# Mutating a minibinder against a Desulfosarcina WGR domain-containing protein

The starting design was an 89-residue minibinder that sat against its target, a WGR domain-containing protein from Desulfosarcina, using a strand and a helix.

Target sequence: MTEIAAVKIKKPRQLSLFPEIICSAYLVATESPRSAFYRIWIEANAGLFMVCKESGGNDKVIDQRAWSFDSLEDARKLFDRKVKSKSNPDRKSPRKYTIVYNI

Starting binder: MSEPRRVGRRLLYLVYRRLNREFPGLRVLSVEGIYYREGDEYVYIFTIYARDEYGYREVIRQTKRVRDRRDEYVFREFRRQFRRTWENR

In silico complex, binder last:
């Protein structure tokens, strides 16, 4: 698959081992069978902003995601939207998170 | 645990094709993977480079523990987990 290989070469990479953490939130769904958790934060490194997310259950991370932005404003919008959505007691998902911290 | 090995290209291509077909809000650009043995389990870690439905670059890393290395079985378990985590992303 030639196109797959070419696209793979263009993938973004993390620029530094020690990015600055701009903000961070930790959420838990204690009523879920696996005690689901959701951790989300913004990293800044050399003018690139990433919204980073970890989630899973039974104290194991099973899903990690990162979204890249050129501005803190856009990164902050996604961060705020995710925290609000996950912690909304009226959300349609059976997994209802409670905010442990948001700093 | 054993030293990590690269996931074979057959399984990576299967993941690439099926995610693009089954999750239309996600455009998968490439997939990487490693696995290693830990006790009586195999720990698979897939890294998926994609764009989401809003056009943002998204990197997804999934960790799945299985007892069987057959590509068909690993993919089925991975897909089940990926769907669940996709709904909660």
């Amino acid at each position: 698959m030639t196109e797959i290989a070419a696209v793979k070469i263009k993938k973004p990479r993390q620029l530094s081992l020690f990015p600055e953490i701009i903000c961070s939130a930790y959420l838990v769904a204690t009523e879920s069978p696996r005690s689901a958790f959701y951790r989300i934060w913004i990293e800044a490194n050399a003018g690139l902003f990433m919204v980073c997310k970890e989630s899973g259950g039974n104290d194991k991370v099973i899903d990690q995601r990162a979204w890249s932005f050129d501005s803190l404003e856009d990164a902050r919008k996604l961060f705020d939207r995710k925290v609000k959505s996950k912690s909304n007691p009226d959300r349609k998902s059976p997994r209802k998170y409670t905010i442990v911290y948001n700093i | 645990m054993s030293e990590p090995r690269r996931v074979g290209r057959r399984l990576l291509y299967l993941v690439y094709r099926r995610l693009n077909r089954e999750f239309p809000g996600l455009r998968v650009l490439s997939v990487e993977g490693i696995y290693y043995r830990e006790g009586d389990e195999y720990v698979y870690i897939f890294t998926i480079y994609a764009r989401d439905e809003y056009g943002y670059r998204e990197v997804i890393r999934q960790t799945k523990r299985v007892r069987d290395r057959r590509d068909e079985y690993v993919f089925r378990e991975f897909r089940r987990q990926f769907r669940r985590t996709w709904e909660n992303r």

All structures and outcomes here came from computation, not from measurement.

The binder's third strand paired with a target strand: binder Arg57, Val59, Arg61 and Thr63 made backbone hydrogen bonds to target Ser68, Ala66, Gln64 and Ile62, respectively. Its second helix rested on target Ile62 and Asp63 and ended beside a basic patch containing target Lys86, Arg91 and Arg95.

Each candidate was built from, and compared with, the best design so far, called the template.

## Ile60Lys

In the prediction, Ile60Lys seemed to bind less strongly than the template. Binder Ile60, on the pairing strand, had rested against target Arg65. Lysine kept that contact and formed a salt bridge with target Asp63, but brought positive charge beside the arginine, and the pose shifted. Repulsion may have outweighed the new bridge. Isoleucine stayed.

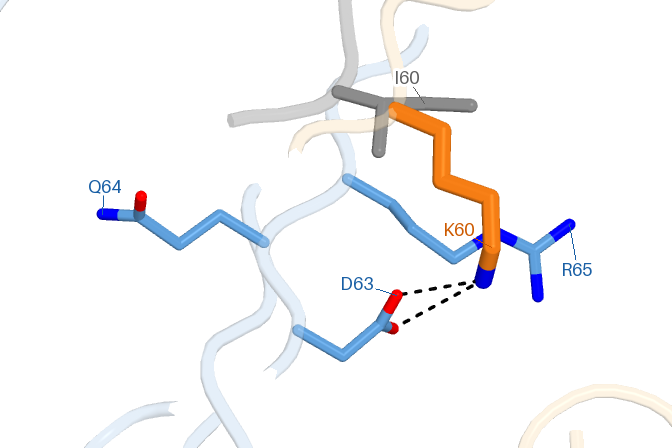
Ile60Lys with target Asp63, Gln64 and Arg65, showing the old side chain in gray, the new in orange and target residues in blue. Only one of the repeated predictions is pictured each time, with dashes for its possible hydrogen bonds; a bond that most other predictions lack is treated as absent in the text.

## Tyr16Leu

Tyr16Leu seemed not to matter for predicted binding. Neither side chain at this position in the binder's first helix made lasting contact with the target, and the template was unchanged.

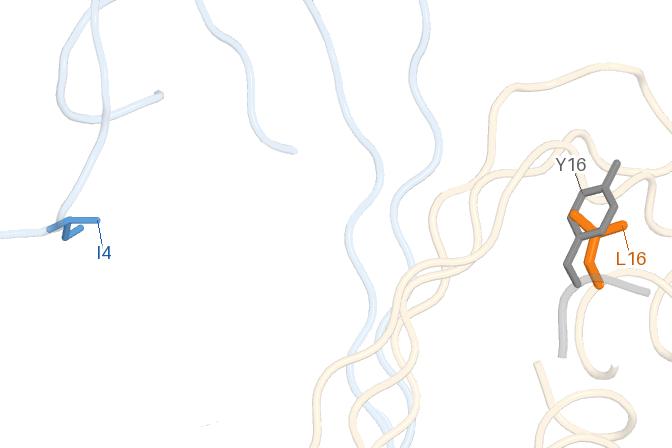
Tyr16Leu with target Ile4.

## Gln62Asp + Arg89Met

In short, the computed result for Gln62Asp + Arg89Met was far worse. Binder Gln62, on the pairing strand, had hydrogen-bonded to target Asp63. The binder's terminal Arg89 had leaned on target Arg65 and made backbone hydrogen bonds with target Tyr38 and Lys82. The candidate could not be placed reliably and was dropped. Two facing aspartates would plausibly repel, though either mutation could have been responsible.

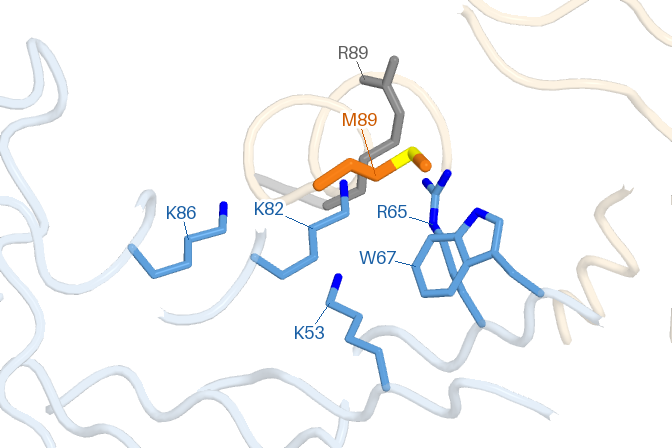
Arg89Met with target Arg65, Trp67, Lys82 and Lys86.

## Ile60Asp + Gln81Val

The complex bearing Ile60Asp + Gln81Val was predicted to be far looser. In the template, binder Ile60 touched target Arg65, while Gln81 in the binder's second helix touched target Ile62. Shorter replacements may have removed useful packing, but no trustworthy pose emerged to show this. Both were discarded.

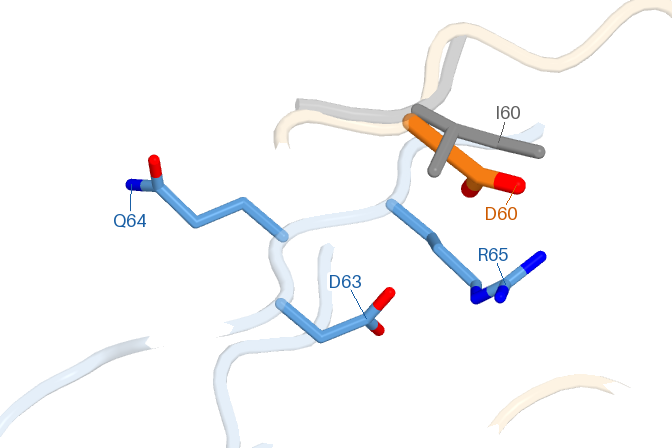
Ile60Asp, laid onto the template's pose, with target Asp63, Gln64 and Arg65.

## Asn88Asp

Once Asn88Asp was in the sequence, predicted affinity was higher. At the end of the binder's second helix, asparagine had nestled against target Arg95 and Tyr97 and hydrogen-bonded to the tyrosine. Aspartate preserved these contacts, gave up a backbone hydrogen bond to target Lys86, and added salt bridges with target Arg91 and Arg95. It probably suited the basic patch by supplying negative charge in nearly the same shape. This candidate became the template.

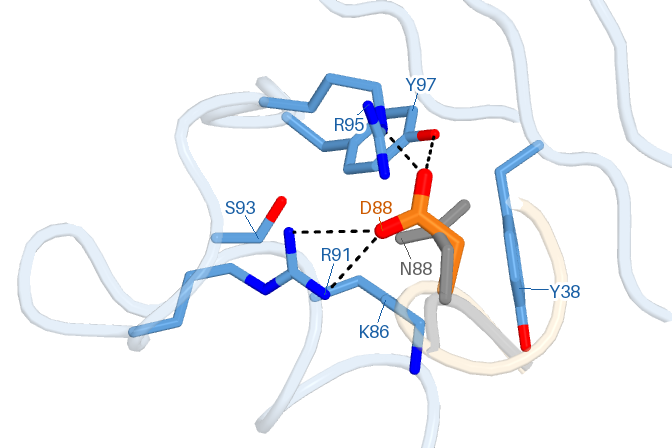
Asn88Asp with target Lys86, Arg91, Arg95 and Tyr97.

## Ser30Asn

The modelled interaction was essentially unaffected by Ser30Asn. This position on the binder's first strand lay away from the target with either residue, and serine was retained.

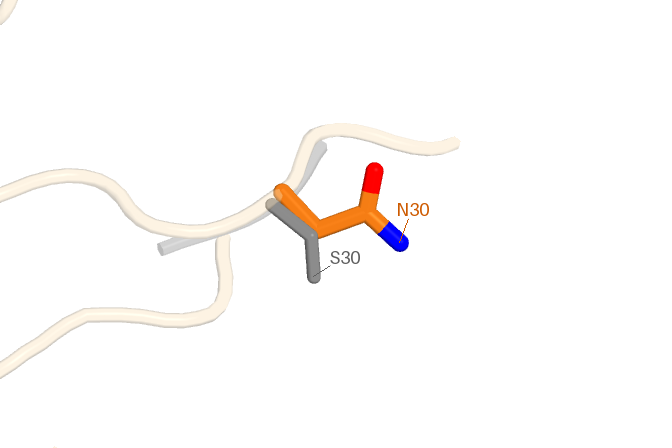
Ser30Asn, with no target residue near enough to draw.

## Arg57Glu + Arg89Leu

The Arg57Glu + Arg89Leu candidate appeared, by prediction, to bind far less strongly. Binder Glu57 only grazed target Ser68 and a few other residues, losing the backbone pairing that arginine had made. Binder Leu89 kept none of the earlier contacts with target Tyr38, Arg65 and Lys82. Both sites lost contacts, so neither could be singled out, and the pair was rejected.

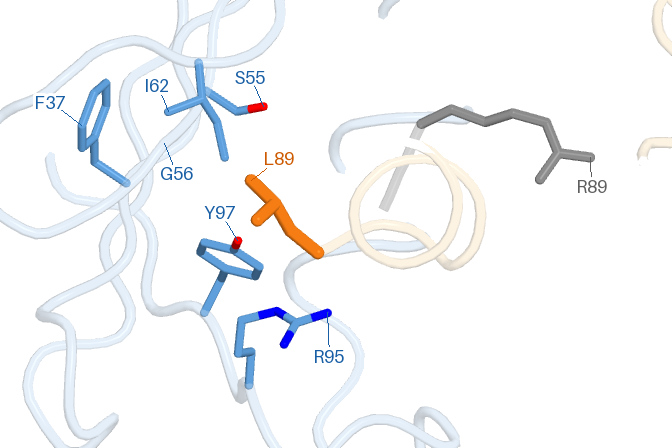
Arg89Leu, with the old binder laid onto the new pose, and target Phe37, Ile62, Arg95 and Tyr97.

## Arg61Leu + Gln81Asp

Arg61Leu + Gln81Asp seemed to hurt predicted binding badly. Binder Leu61 held the backbone bond to target Gln64 but lost arginine's packing against it, while binder Asp81 let go of target Ile62. Hydrogen bonds to target Trp67 and Ser68 also vanished. A short carboxylate is a poor partner for isoleucine, which may have been part of the cost. Neither mutation was kept.

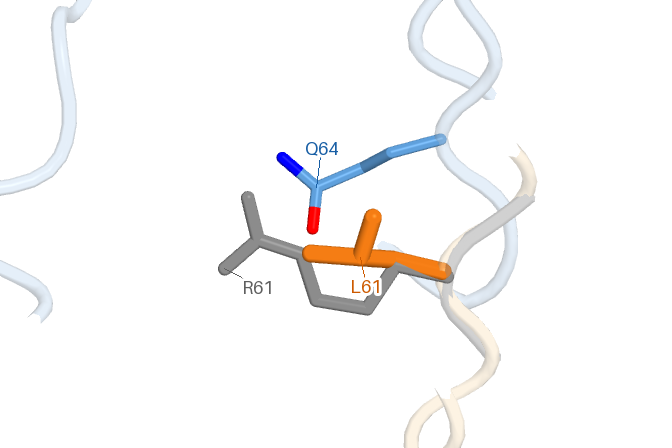
Arg61Leu with target Gln64.

## Tyr56Arg

In a word, the prediction for Tyr56Arg was better. On the binder's pairing strand, arginine lay against target Phe69 as tyrosine had, but also put positive charge near target Arg81. Arginine can interact favorably with aromatic rings, yet the contacts did not clearly explain the gain. The mutation joined Asn88Asp in the template.

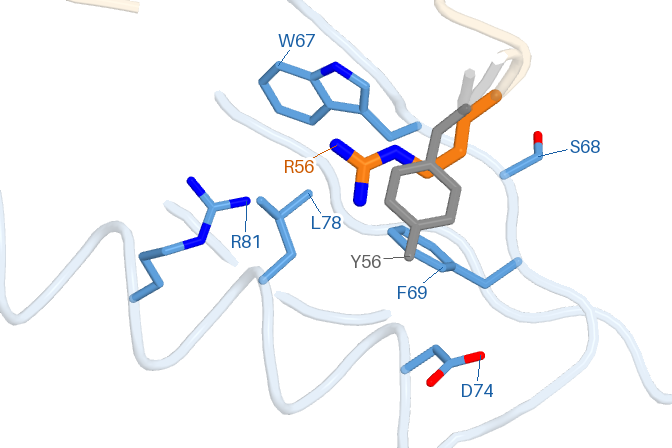
Tyr56Arg with target Phe69, Asp74, Leu78 and Arg81.

## Arg65Gln

With Arg65Gln in the binder, the modelled complex was likely no tighter or looser. The binder's arginine, on the pairing strand, had sat near the like-charged target Lys60, and glutamine hydrogen-bonded to that lysine instead. This apparently friendlier contact brought no clear benefit and was not carried forward.

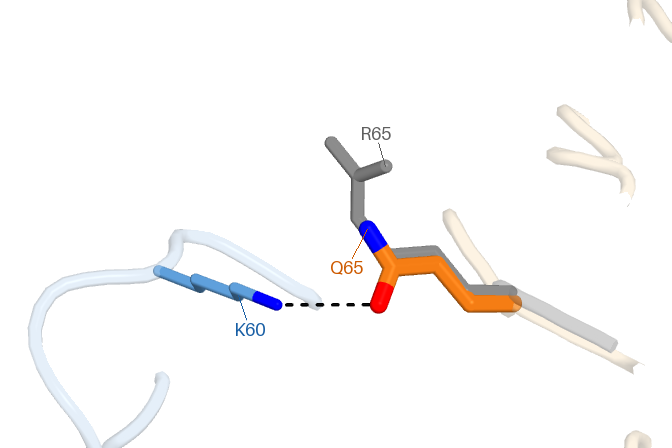
Binder Arg65Gln with target Lys60.

## Arg56Lys + Asp88Glu

With Arg56Lys + Asp88Glu in place, expected affinity was much lower. Binder Lys56 still touched target Phe69. Binder Glu88 formed salt bridges with target Lys86 and Arg91 and a hydrogen bond to target Ser93, but lost aspartate's hold on target Arg95 and Tyr97. Glutamate's extra length may have spoiled the fit, although it was not tested alone. Conserving charge was not enough, and the template stood.

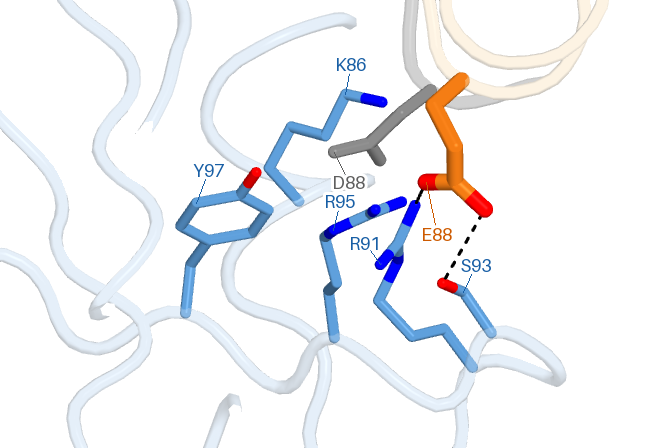
Asp88Glu with target Lys86, Arg91, Ser93, Arg95 and Tyr97.

## Arg69Asp + Phe82Leu

The predicted interaction benefited from Arg69Asp + Phe82Leu. Binder position 69, in a loop, had no persistent target contact before or after. In the binder's second helix, Phe82 had merely brushed target Arg65, and leucine made no stable contact.

New backbone hydrogen bonds appeared elsewhere, linking binder Arg84, Glu87 and Asp88 to target Arg95, Arg91 and Lys53, respectively. The helix may have settled differently, or reduced positive charge may have suited the basic surface. The two mutations entered the template together, their separate effects unknown.

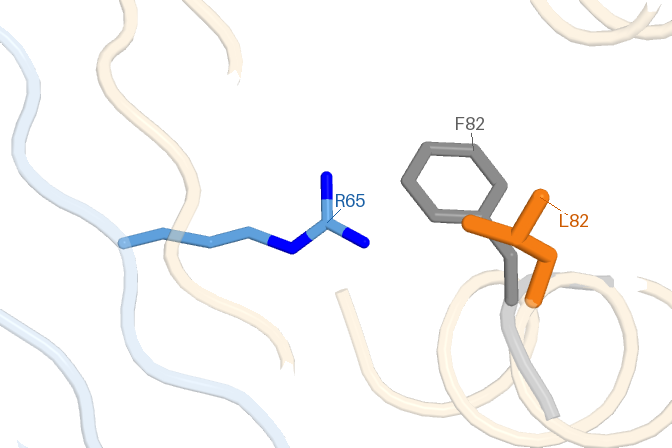
Phe82Leu with target Arg65.

## Gln62Lys + Asp88Ser

Gln62Lys + Asp88Ser seemed to bind much more weakly than the template in the calculation. Binder Gln62 had hydrogen-bonded to target Asp63, and binder Asp88 had bridged to target Arg91 and Arg95. Serine cannot form those salt bridges, a plausible cost, but without a dependable pose the blame could not be divided. The candidate was set aside.

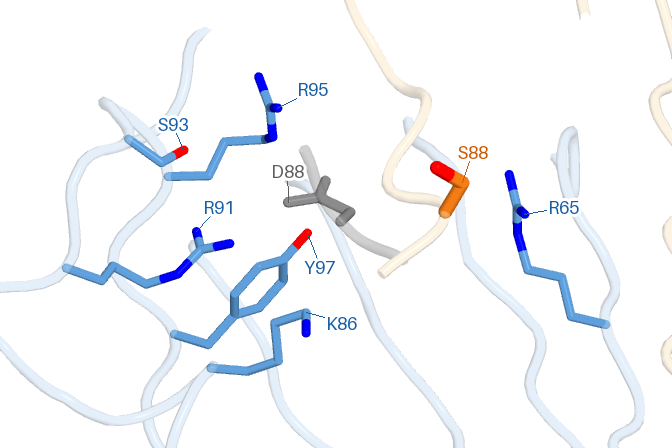
Asp88Ser, laid onto the template's pose, with target Arg91, Arg95 and Tyr97.

## Glu58Arg

Glu58Arg appeared to harm computed binding severely. On the pairing strand, binder Glu58 had formed a salt bridge with target Arg65 while touching and hydrogen-bonding to target Trp67. The candidate had no reliable placement, perhaps because reversing the charge turned attraction into repulsion. Glutamate stayed.

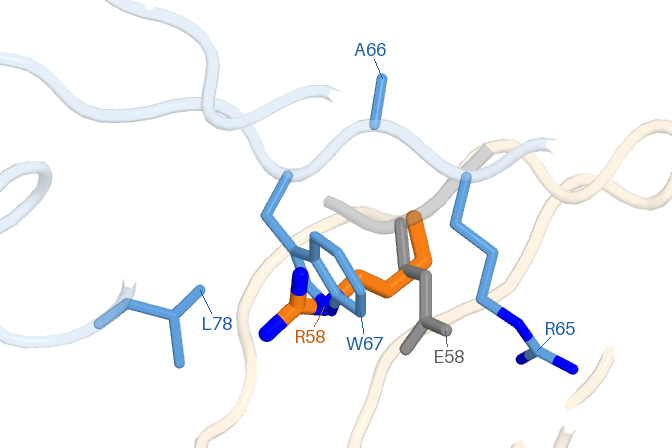
Glu58Arg, laid onto the template's pose, with target Arg65 and Trp67.

## Gln62Ile

The one-word prediction for Gln62Ile was worse. The binder's glutamine had packed against target Asp63 and hydrogen-bonded to it, whereas isoleucine only skimmed target Ile62 and Asp63. Backbone bonds to target Ser68 and Arg95 were also lost. The target's carboxylate probably preferred a polar partner, and glutamine was retained.

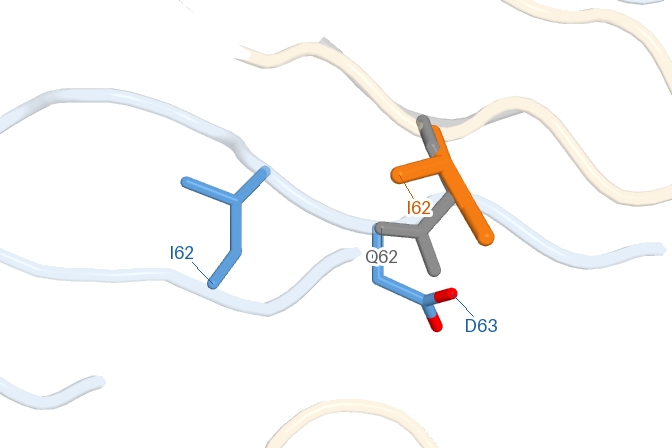
Gln62Ile, with the old binder laid onto the new pose, and target Ile62 and Asp63.

## Arg57Lys

The complex carrying Arg57Lys was predicted to be about as tight as the template's. Binder Lys57 lost the backbone bond to target Ser68 and made only glancing contact with target Ala66, Trp67 and Ser68, suggesting that this end of the strand pairing tolerated some slack. The mutation was not adopted.

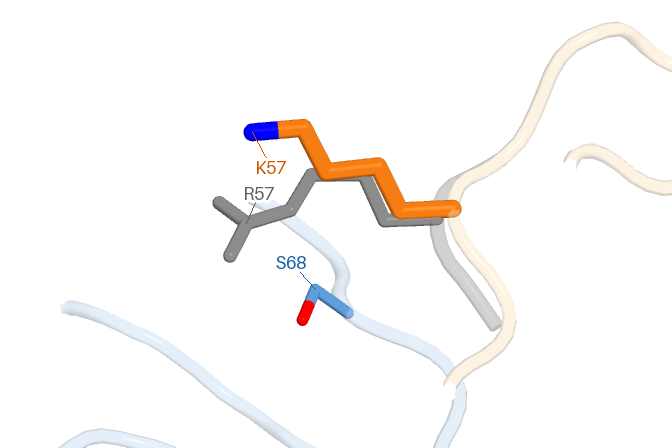
Arg57Lys with target Ser68.

## Glu58Tyr + Thr63Leu

Once Glu58Tyr + Thr63Leu was introduced, predicted affinity fell sharply. Tyrosine could not reproduce binder Glu58's salt bridge with target Arg65, and replacing binder Thr63 might have disturbed its backbone pairing with target Ile62. No credible pose was available to distinguish these explanations, and both mutations were dropped.

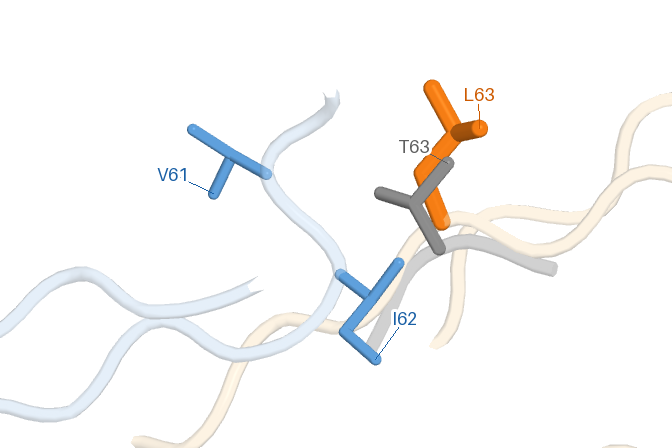
Thr63Leu, laid onto the template's pose, with target Val61 and Ile62.

## Tyr56Arg + Arg69Asp + Phe82Leu + Asn88Asp

The best design carried these four mutations. It was predicted to bind far better than the starting design, with a confidently modelled interface.

Final binder: MSEPRRVGRRLLYLVYRRLNREFPGLRVLSVEGIYYREGDEYVYIFTIYARDEYGRREVIRQTKRVRDDRDEYVFREFRRQLRRTWEDR

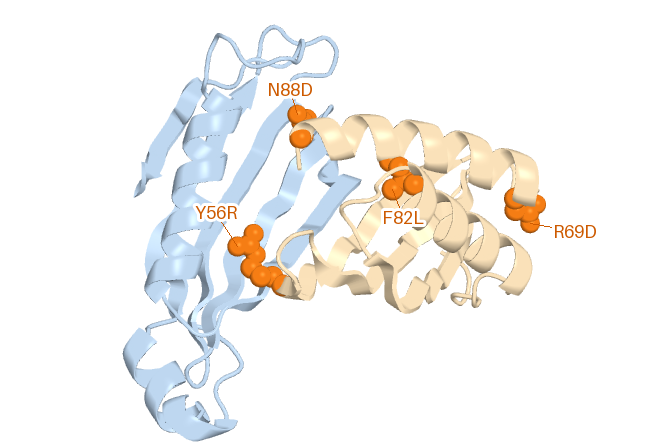
The final complex, with the target in pale blue, the binder in pale orange and the mutated side chains as orange spheres.

## What this target wanted from a binder

The predictions favored a binder strand, running through positions 57 to 63, paired by its backbone with target Ile62 to Ser68. Along it, they preferred glutamate at binder position 58 for target Arg65 and Trp67, nonpolar isoleucine at 60 against that same arginine, and hydrogen-bonding glutamine at 62 for target Asp63. At binder position 56, arginine did better than tyrosine beside target Phe69.

On the binder's helix, they favored a short acidic side chain at 88, reaching target Arg91, Arg95 and Tyr97. Binder Asp69 and Leu82 were supported only as a pair. Keeping binder Arg61, Thr63, Gln81 and Arg89 looked prudent, though each was changed only alongside another residue.

The predictions argued against positive charge at binder positions 58 and 60, against a nonpolar residue at 62 and, less certainly, against lengthening or neutralizing binder Asp88.